YahA is a bacterial protein, and the sequence used here may represent just one of its domains. The site addressed by the binder, a 125-residue nanobody, lay mainly on a set of strands and their adjoining loops. All structures and binding effects described here were predicted by computation, and none was measured.

Target sequence: MIAQTILQQIGGRRFAAMTGSRDFINMGNGLRMSLAKNKTSANRLDITYDEGLDLYNMRFYRKTFSKKTFECNTKDIAGYEGVYCDMLEDIFTQVTGLYTRF

Starting nanobody: DVQLVESGGGLVQPGGSLRLSCAASGRTFSRRAMGWFRQAPGKAREFVVAISEGGTTYDAVSLEGRFTISRDNAKNTVYLQINSLRPEDTAVYYCASFPEIDIDSSGYPDRYGYWGQGTLVTVSS

Modelled complex:
């Protein structure tokens, strides 16, 4: 439910086509996606819903897997708390440099 | 050290249901995330569902909730319930075990973890 709502609010199919974002996953409390190549090293975005505030949190990060150590590594790139739904696209573009519309 | 054995695959008609099982042997099952992936002929392996050690579930948004994962820690077994089967669900279904909950359906096909050999599900009339 909430994951699909977030996807619609950030632009749905238009967002995916314009930015190349893919592999949308329902996390229960939010939406996870894989990011296309962008101006940062981030390859993941998590958008989570804060029920108490009726606002979102955005976490841009890089997730990598080391074949040498067999470990997953996570590096936070940017984070935003208390985001209104109509700011999701603007923050996405500000961080990634990818346009969400033409 | 850890083996995952899928079972329950077979031929089903469109609109039907199927329950897959994945039995784990070896390492502590209850401390790991478990998941299901699938690979259709000529396509890349894709994420279906996962379940955390604590029972929180994750599913691909594109699959519209038709796939449900559950786990039985006493039996070291994870299940996949597939409802409203469609021809495009025809694939080899793989069970996987991960040390982390951070499931990625696309970016880490060789991700650290244990994989089963797969069980074939065929949906046709």
């Amino acid at each position: 439910m909430i994951a699909q709502t977030i996807l619609q609010q950030i632009g749905g199919r238009r967002f995916a086509a314009m930015t190349g974002s893919r592999d949308f996953i329902n996390m229960g409390n939010g939406l996870r996606m894989s990011l296309a190549k962008n101006k940062t090293s981030a390859n993941r975005l998590d958008i989570t819903y804060d029920e108490g505030l009726d606002l979102y949190n955005m976490r841009f990060y890089r997730k990598t897997f080391s074949k040498k150590t067999f470990e997953c590594n996570t590096k936070d790139i940017a984070g935003y708390e208390g985001v209104y739904c109509d700011m999701l696209e603007d923050i996405f573009t500000q961080v990634t440099g990818l346009y969400t519309r033409f | 050290d850890v083996q995952l054995v899928e079972s329950g695959g077979g031929l089903v008609q469109p609109g039907g249901s199927l329950r897959l099982s994945c039995a784990a042997s070896g390492r502590t099952f209850s401390r790991r995330a478990m998941g299901w992936f699938r690979q259709a002929p000529g396509k890349a392996r894709e994420f279906v569902v996962a379940i955390s050690e604590g029972g929180t579930t994750y599913d691909a948004v594109s699959l519209e909730g038709r796939f449900t994962i559950s786990r039985d820690n006493a039996k070291n077994t994870v299940y996949l319930q597939i409802n409203s089967l469609r021809p495009e669900d025809t694939a080899v279904y793989y069970c996987a075990s991960f040390p982390e909950i951070d499931i990625d359906s696309s970016g880490y096909p060789d991700r650290y973890g244990y994989w089963g050999q797969g069980t074939l599900v065929t949906v046709s009339s």

Residues are numbered sequentially along each chain, not by an antibody scheme. In the starting model, the binder's framework residues F47 and V61 and CDR2 residues Y58 and D59 met the target loop from F24 to M27. CDR3 set acidic side chains against the target's R32, R44 and K63, and tyrosines against its F65 and F70. Each mutant was built on the best design so far, the working design, and compared with it. All swaps were in the binder.

The first mutant, E100Y/D104N, replaced two CDR3 acids. E100 had formed a salt bridge with the target's K63, and D104 one with R44, while lying near the like-charged D23. Predicted affinity decreased. Y100 rested against the target's C72, and N104 only grazed I25, S34 and R44. Losing the charge pairs probably cost more than the new packing returned, although the swaps were not separated.

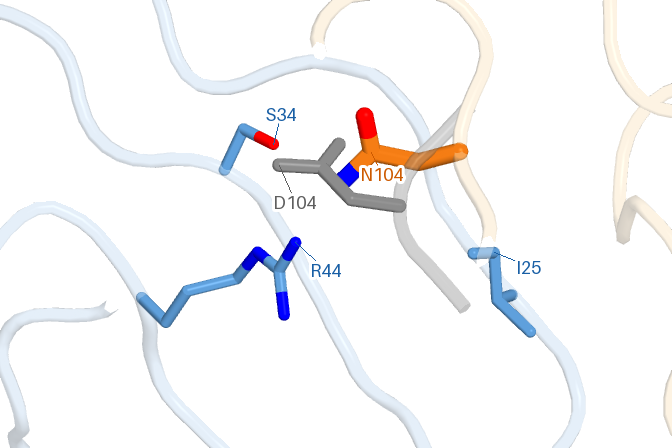
D104N with target residues I25, S34 and R44; in the close-ups, the old side chain is gray, the new one orange and the target's residues blue. The close-ups each come from a single predicted structure, whose polar contacts are dashed; the description keeps to bonds found in a majority of the models.

Y58D put an acid in place of the CDR2 tyrosine that lay against the target's I25 and M27. This mutant underperformed by a wide margin in silico. It could not be placed on the target with confidence, so its contacts were unknown, but a short, charged side chain was plausibly a poor neighbor for these hydrophobic residues.

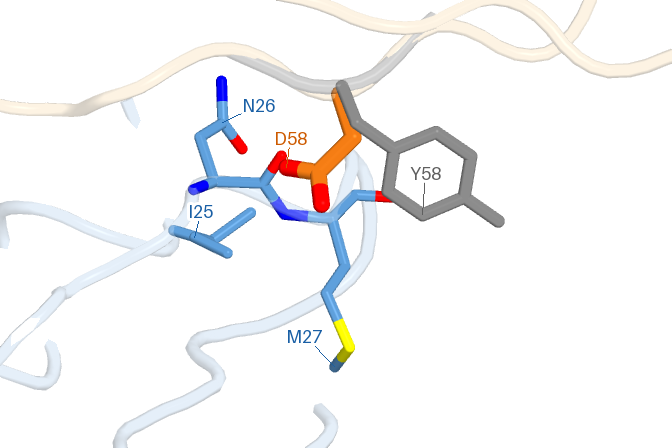
Y58D laid onto the earlier design's pose, with target residues I25, N26 and M27.

T56W/Y58H exchanged the same tyrosine for histidine and enlarged T56, a CDR2 residue with no consistent target contact. Predicted affinity decreased sharply, and again no reliable pose emerged. Histidine may have suited I25 and M27 poorly, or the bulky tryptophan may have disturbed the loop.

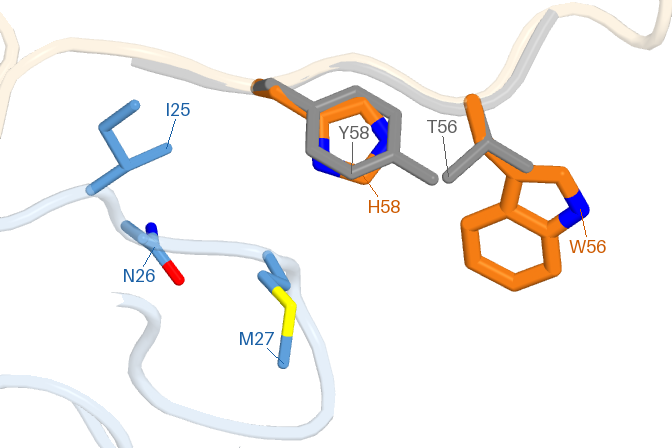
T56W/Y58H laid onto the earlier design's pose, with target residues I25, N26 and M27.

In D59N/I103L, the CDR2 aspartate had held the target's N26 through a backbone-to-backbone hydrogen bond, further hydrogen bonding and packing, while I103 in CDR3 had brushed I25 and R44. The result was a large decrease in predicted affinity. N59 retained only the backbone bond, and L103 lightly touched R44. The reduced contact with N26 may have contributed, but neither swap was tested alone.

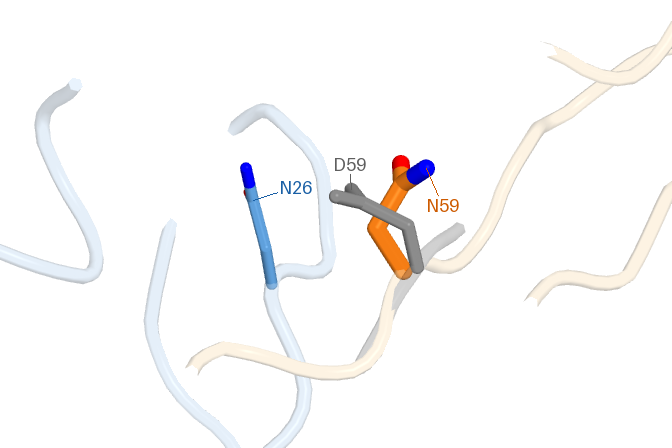
D59N with target residue N26.

E100D shortened the acid that paired with the target's K63. The mutant performed about as well as the working design in silico. D100 had no persistent target contact, which suggested that this particular salt bridge was dispensable, at least while the position stayed acidic.

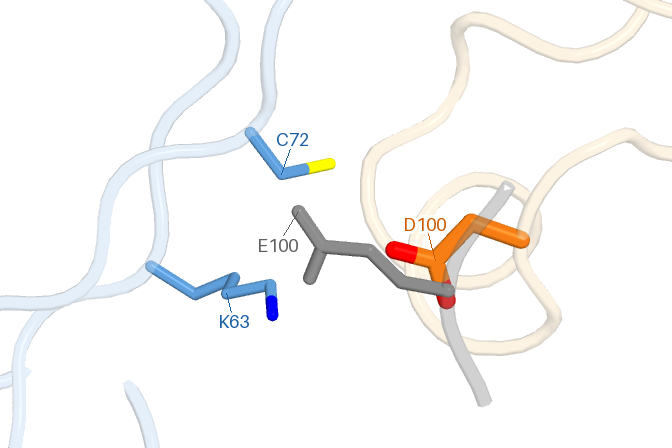
E100D with target residues K63 and C72.

E100L replaced the same partner of K63 with a hydrophobic side chain. Here predicted affinity decreased greatly. L100 made no lasting contact, and the binder shifted on the target. Since aspartate had also lost the bridge without penalty, the likelier explanation was that negative charge or polarity mattered near this basic surface.

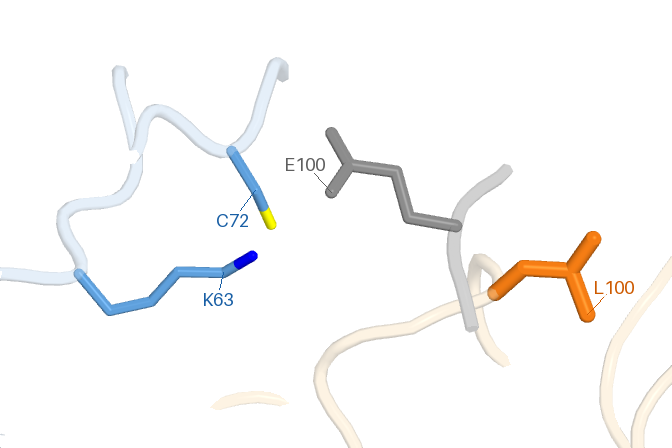
E100L with target residues K63 and C72.

I103M/Y108F altered two CDR3 residues: I103, at the fringe of the target's I25 and R44, and Y108, which leaned on F65. Predicted affinity was essentially unchanged. M103 found no stable partner, while F108 packed against F65 and C72. The tyrosine hydroxyl appeared unnecessary in this pose, and the added contact brought no net benefit.

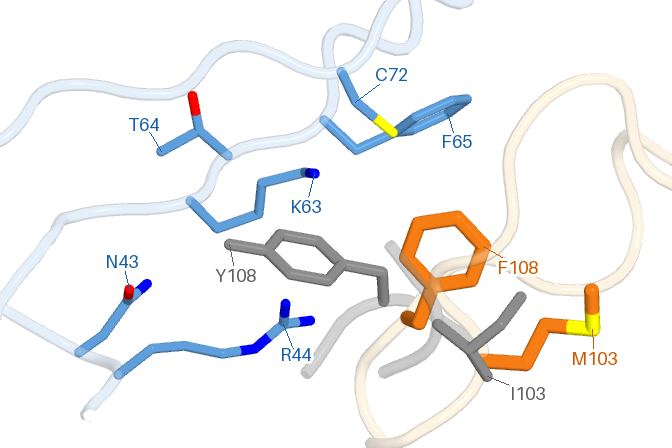
I103M/Y108F with target residues N43, R44, K63, T64, F65 and C72.

R111Y changed a CDR3 arginine that had only skimmed the target's F65. The mutant outperformed the starting nanobody in silico and became the working design. Y111 packed against F65, so the gain probably came from laying an aromatic ring on a hydrophobic neighbor, and perhaps also from removing a positive charge near the target's R44 and K63.

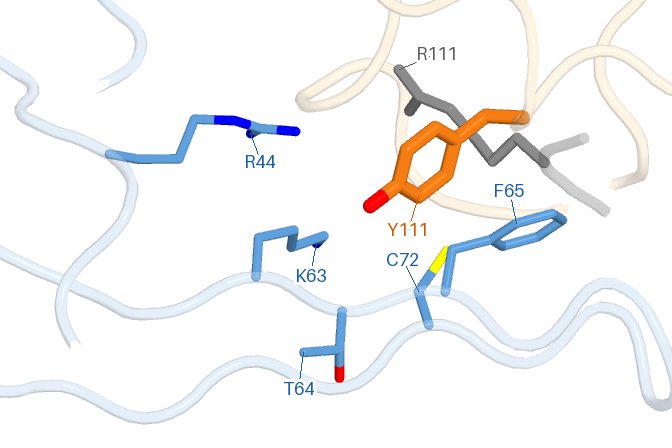
R111Y with target residues R44, K63, T64, F65 and C72.

I103N/Y112A followed, also in CDR3. In the working design, I103 made only slight contact with the target's R32, and Y112 no longer touched the target consistently. Predicted affinity increased, and both swaps were carried forward alongside R111Y. N103 formed a backbone hydrogen bond to R32, while A112 had no regular contact. Elsewhere in the binder, E100 regained its salt bridge with K63 and packed on C72, and D104 gained a bridge with R32. The loop seemed to have settled more favorably against the basic residues, though neither swap could be credited individually.

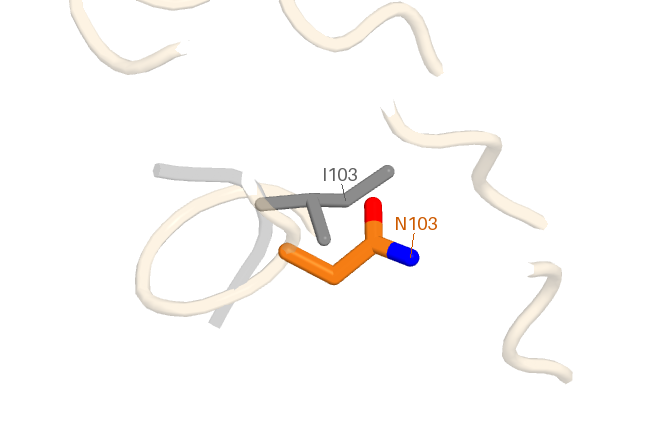
I103N, with no target residue close enough to be drawn.

Y111P removed a tyrosine that by now packed along the target's K63, T64 and F65 and donated a hydrogen bond to the K63 backbone. It underperformed in silico. P111 held no steady contact and the pose moved, breaking the N103 bond to R32 and the D104 bridges to R32 and K63. New contacts from the binder's S105 to R32 and A112 to F65 did not compensate. Proline probably both removed an anchor and reshaped the loop.

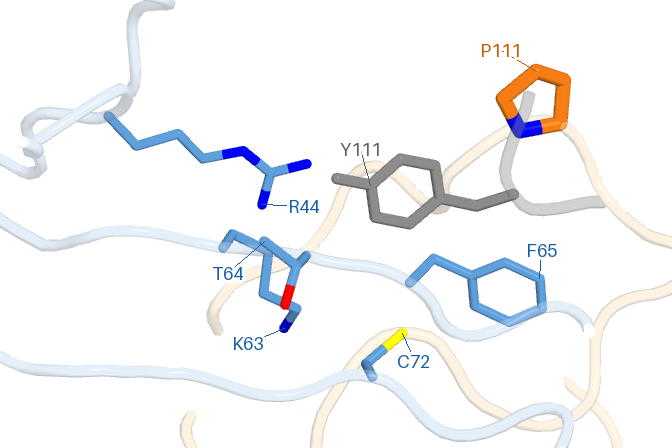
Y111P with target residues R44, K63, T64, F65 and C72.

D104K reversed the charge of a residue that formed salt bridges with the target's R32 and K63 and a backbone hydrogen bond to R44. A decrease in predicted affinity followed. K104 preserved only the backbone bond. As with the earlier mutant containing D104N, the result was consistent with this basic patch preferring an acid.

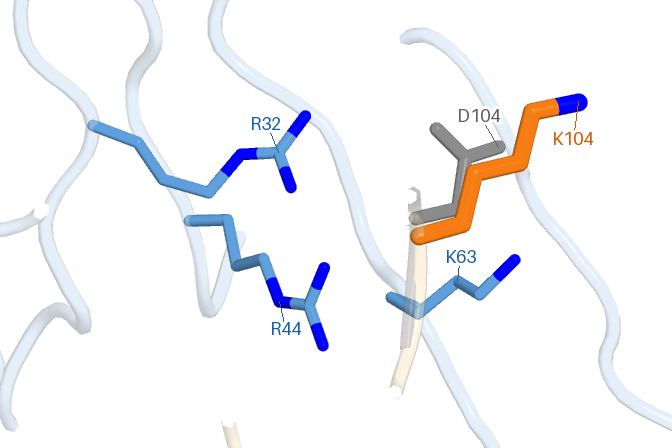
D104K with target residues R32, R44 and K63.

F98L/D110I involved two CDR3 residues at the margin of the interface. F98 had no sustained target contact, and D110 just reached F65 and K67. This mutant underperformed the working design in silico. Neither new side chain engaged the target, but the binder's N103 lost its bond to R32 and Y108 lost its packing on I25. The effect was probably indirect, through the conformation of CDR3.

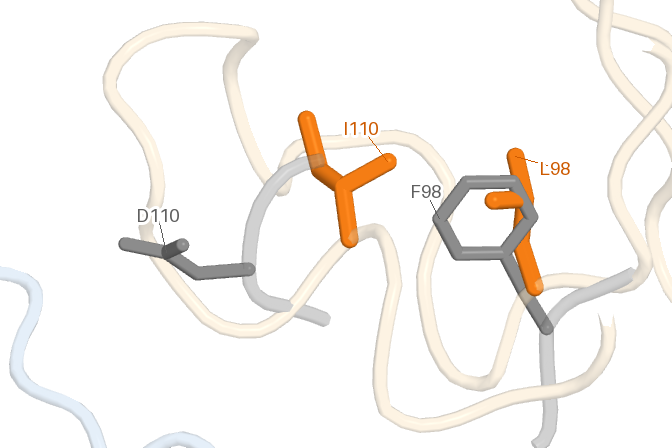
F98L/D110I, with the old binder laid onto the new pose and no target residue close enough to be drawn.

Y58S/D59R replaced both the tyrosine covering the target's I25 and M27 and the aspartate bonded to N26. Predicted affinity stayed about level, and the working design was retained. S58 barely reached I25, N26 and M27, while R59 kept the backbone bond and packing with N26, and the binder's Y114 gained contact with F70. These contacts may have offset the losses, but they did not fully explain the tolerance. In this combination, neither a ring at 58 nor an acid at 59 was required.

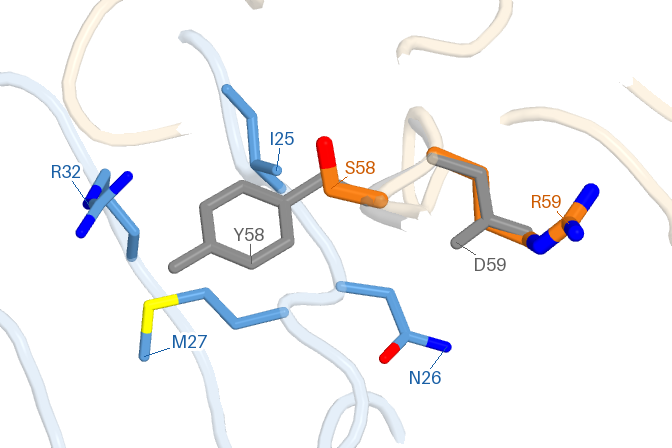
Y58S/D59R with target residues I25, N26, M27 and R32.

Y108R/Y111R put arginines in place of Y108, then lying on the target's I25 and R44, and Y111, on K63, T64 and F65. Predicted affinity decreased. R108 sat near the target's R22, and R111 near R44 while still packing on F65. The binder's D110 gained packing and a salt bridge with K67, but the N103 bond to R32 and the D104 bridges to R32 and K63 disappeared. Repulsion between like charges was a likely contributor.

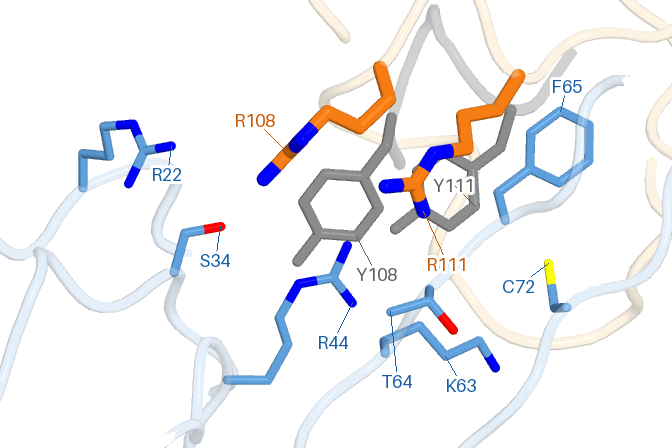
Y108R/Y111R with target residues R22, S34, R44, K63, T64, F65 and C72.

Y58L placed an aliphatic side chain where tyrosine contacted the target's I25 and M27. It matched the working design in silico without displacing it. L58 packed on the same residues, suggesting that a nonaromatic hydrophobe could fill this role.

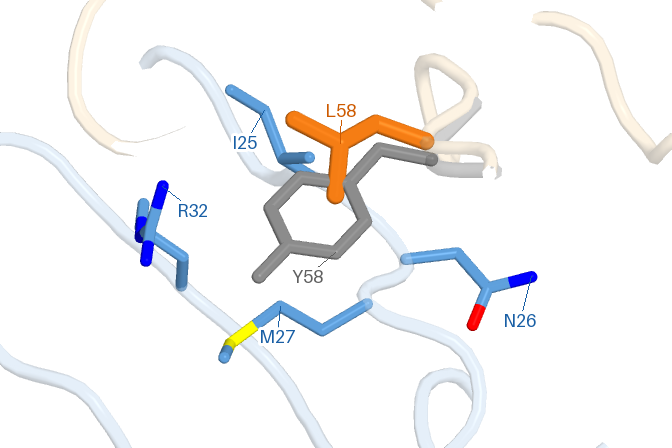
Y58L with target residues I25, N26, M27 and R32.

D59Y introduced a ring at the position that hydrogen-bonded to and packed against the target's N26. The mutant underperformed severely in silico. Y59 kept only the backbone bond. Asparagine had shown the same pattern in another mutant that fared much worse, whereas the tolerated arginine had preserved packing, so close contact with N26 may have mattered more than charge.

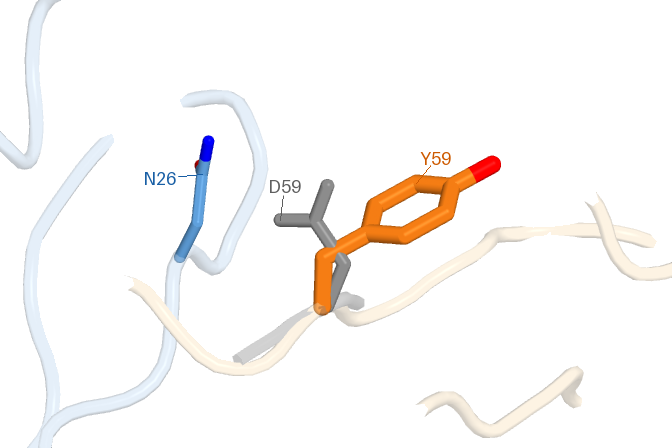
D59Y with target residue N26.

The best design overall carried I103N/R111Y/Y112A. Its predicted affinity was far greater than that of the starting nanobody, and its interface was modelled with confidence.

Final nanobody: DVQLVESGGGLVQPGGSLRLSCAASGRTFSRRAMGWFRQAPGKAREFVVAISEGGTTYDAVSLEGRFTISRDNAKNTVYLQINSLRPEDTAVYYCASFPEIDNDSSGYPDYAGYWGQGTLVTVSS

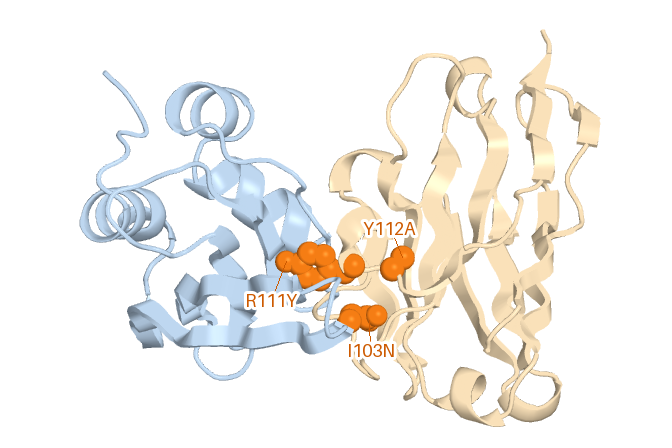
The whole final complex, with the target in pale blue, the binder in pale orange and the side chains that differ from the start as orange spheres.

Taken together, the predictions favored a binder that held the target's F24–M27 loop while presenting acidic and aromatic CDR3 residues to the strands. At the loop, the binder's F47 and V61 supplied packing, and V61 a backbone bond to F24, though neither was varied. Position 58 accepted tyrosine or leucine against I25 and M27, with serine tolerated in combination with R59. Position 59 did best with a side chain that packed on N26, namely aspartate or, alongside S58, arginine.

On the strands, the predictions favored an acid at binder position 100 near K63, aspartate at 104 against R32 and K63, and tyrosine at 111 along K63, T64 and F65. They also favored N103 and A112 as a pair, and an aromatic residue at 108. The swaps they argued against were aspartate at 58, tyrosine at 59, leucine at 100, proline at 111 and added positive charge in CDR3 facing the target's basic residues. Even residues with little direct contact, such as the binder's F98 and D110, were better left in place than replaced together.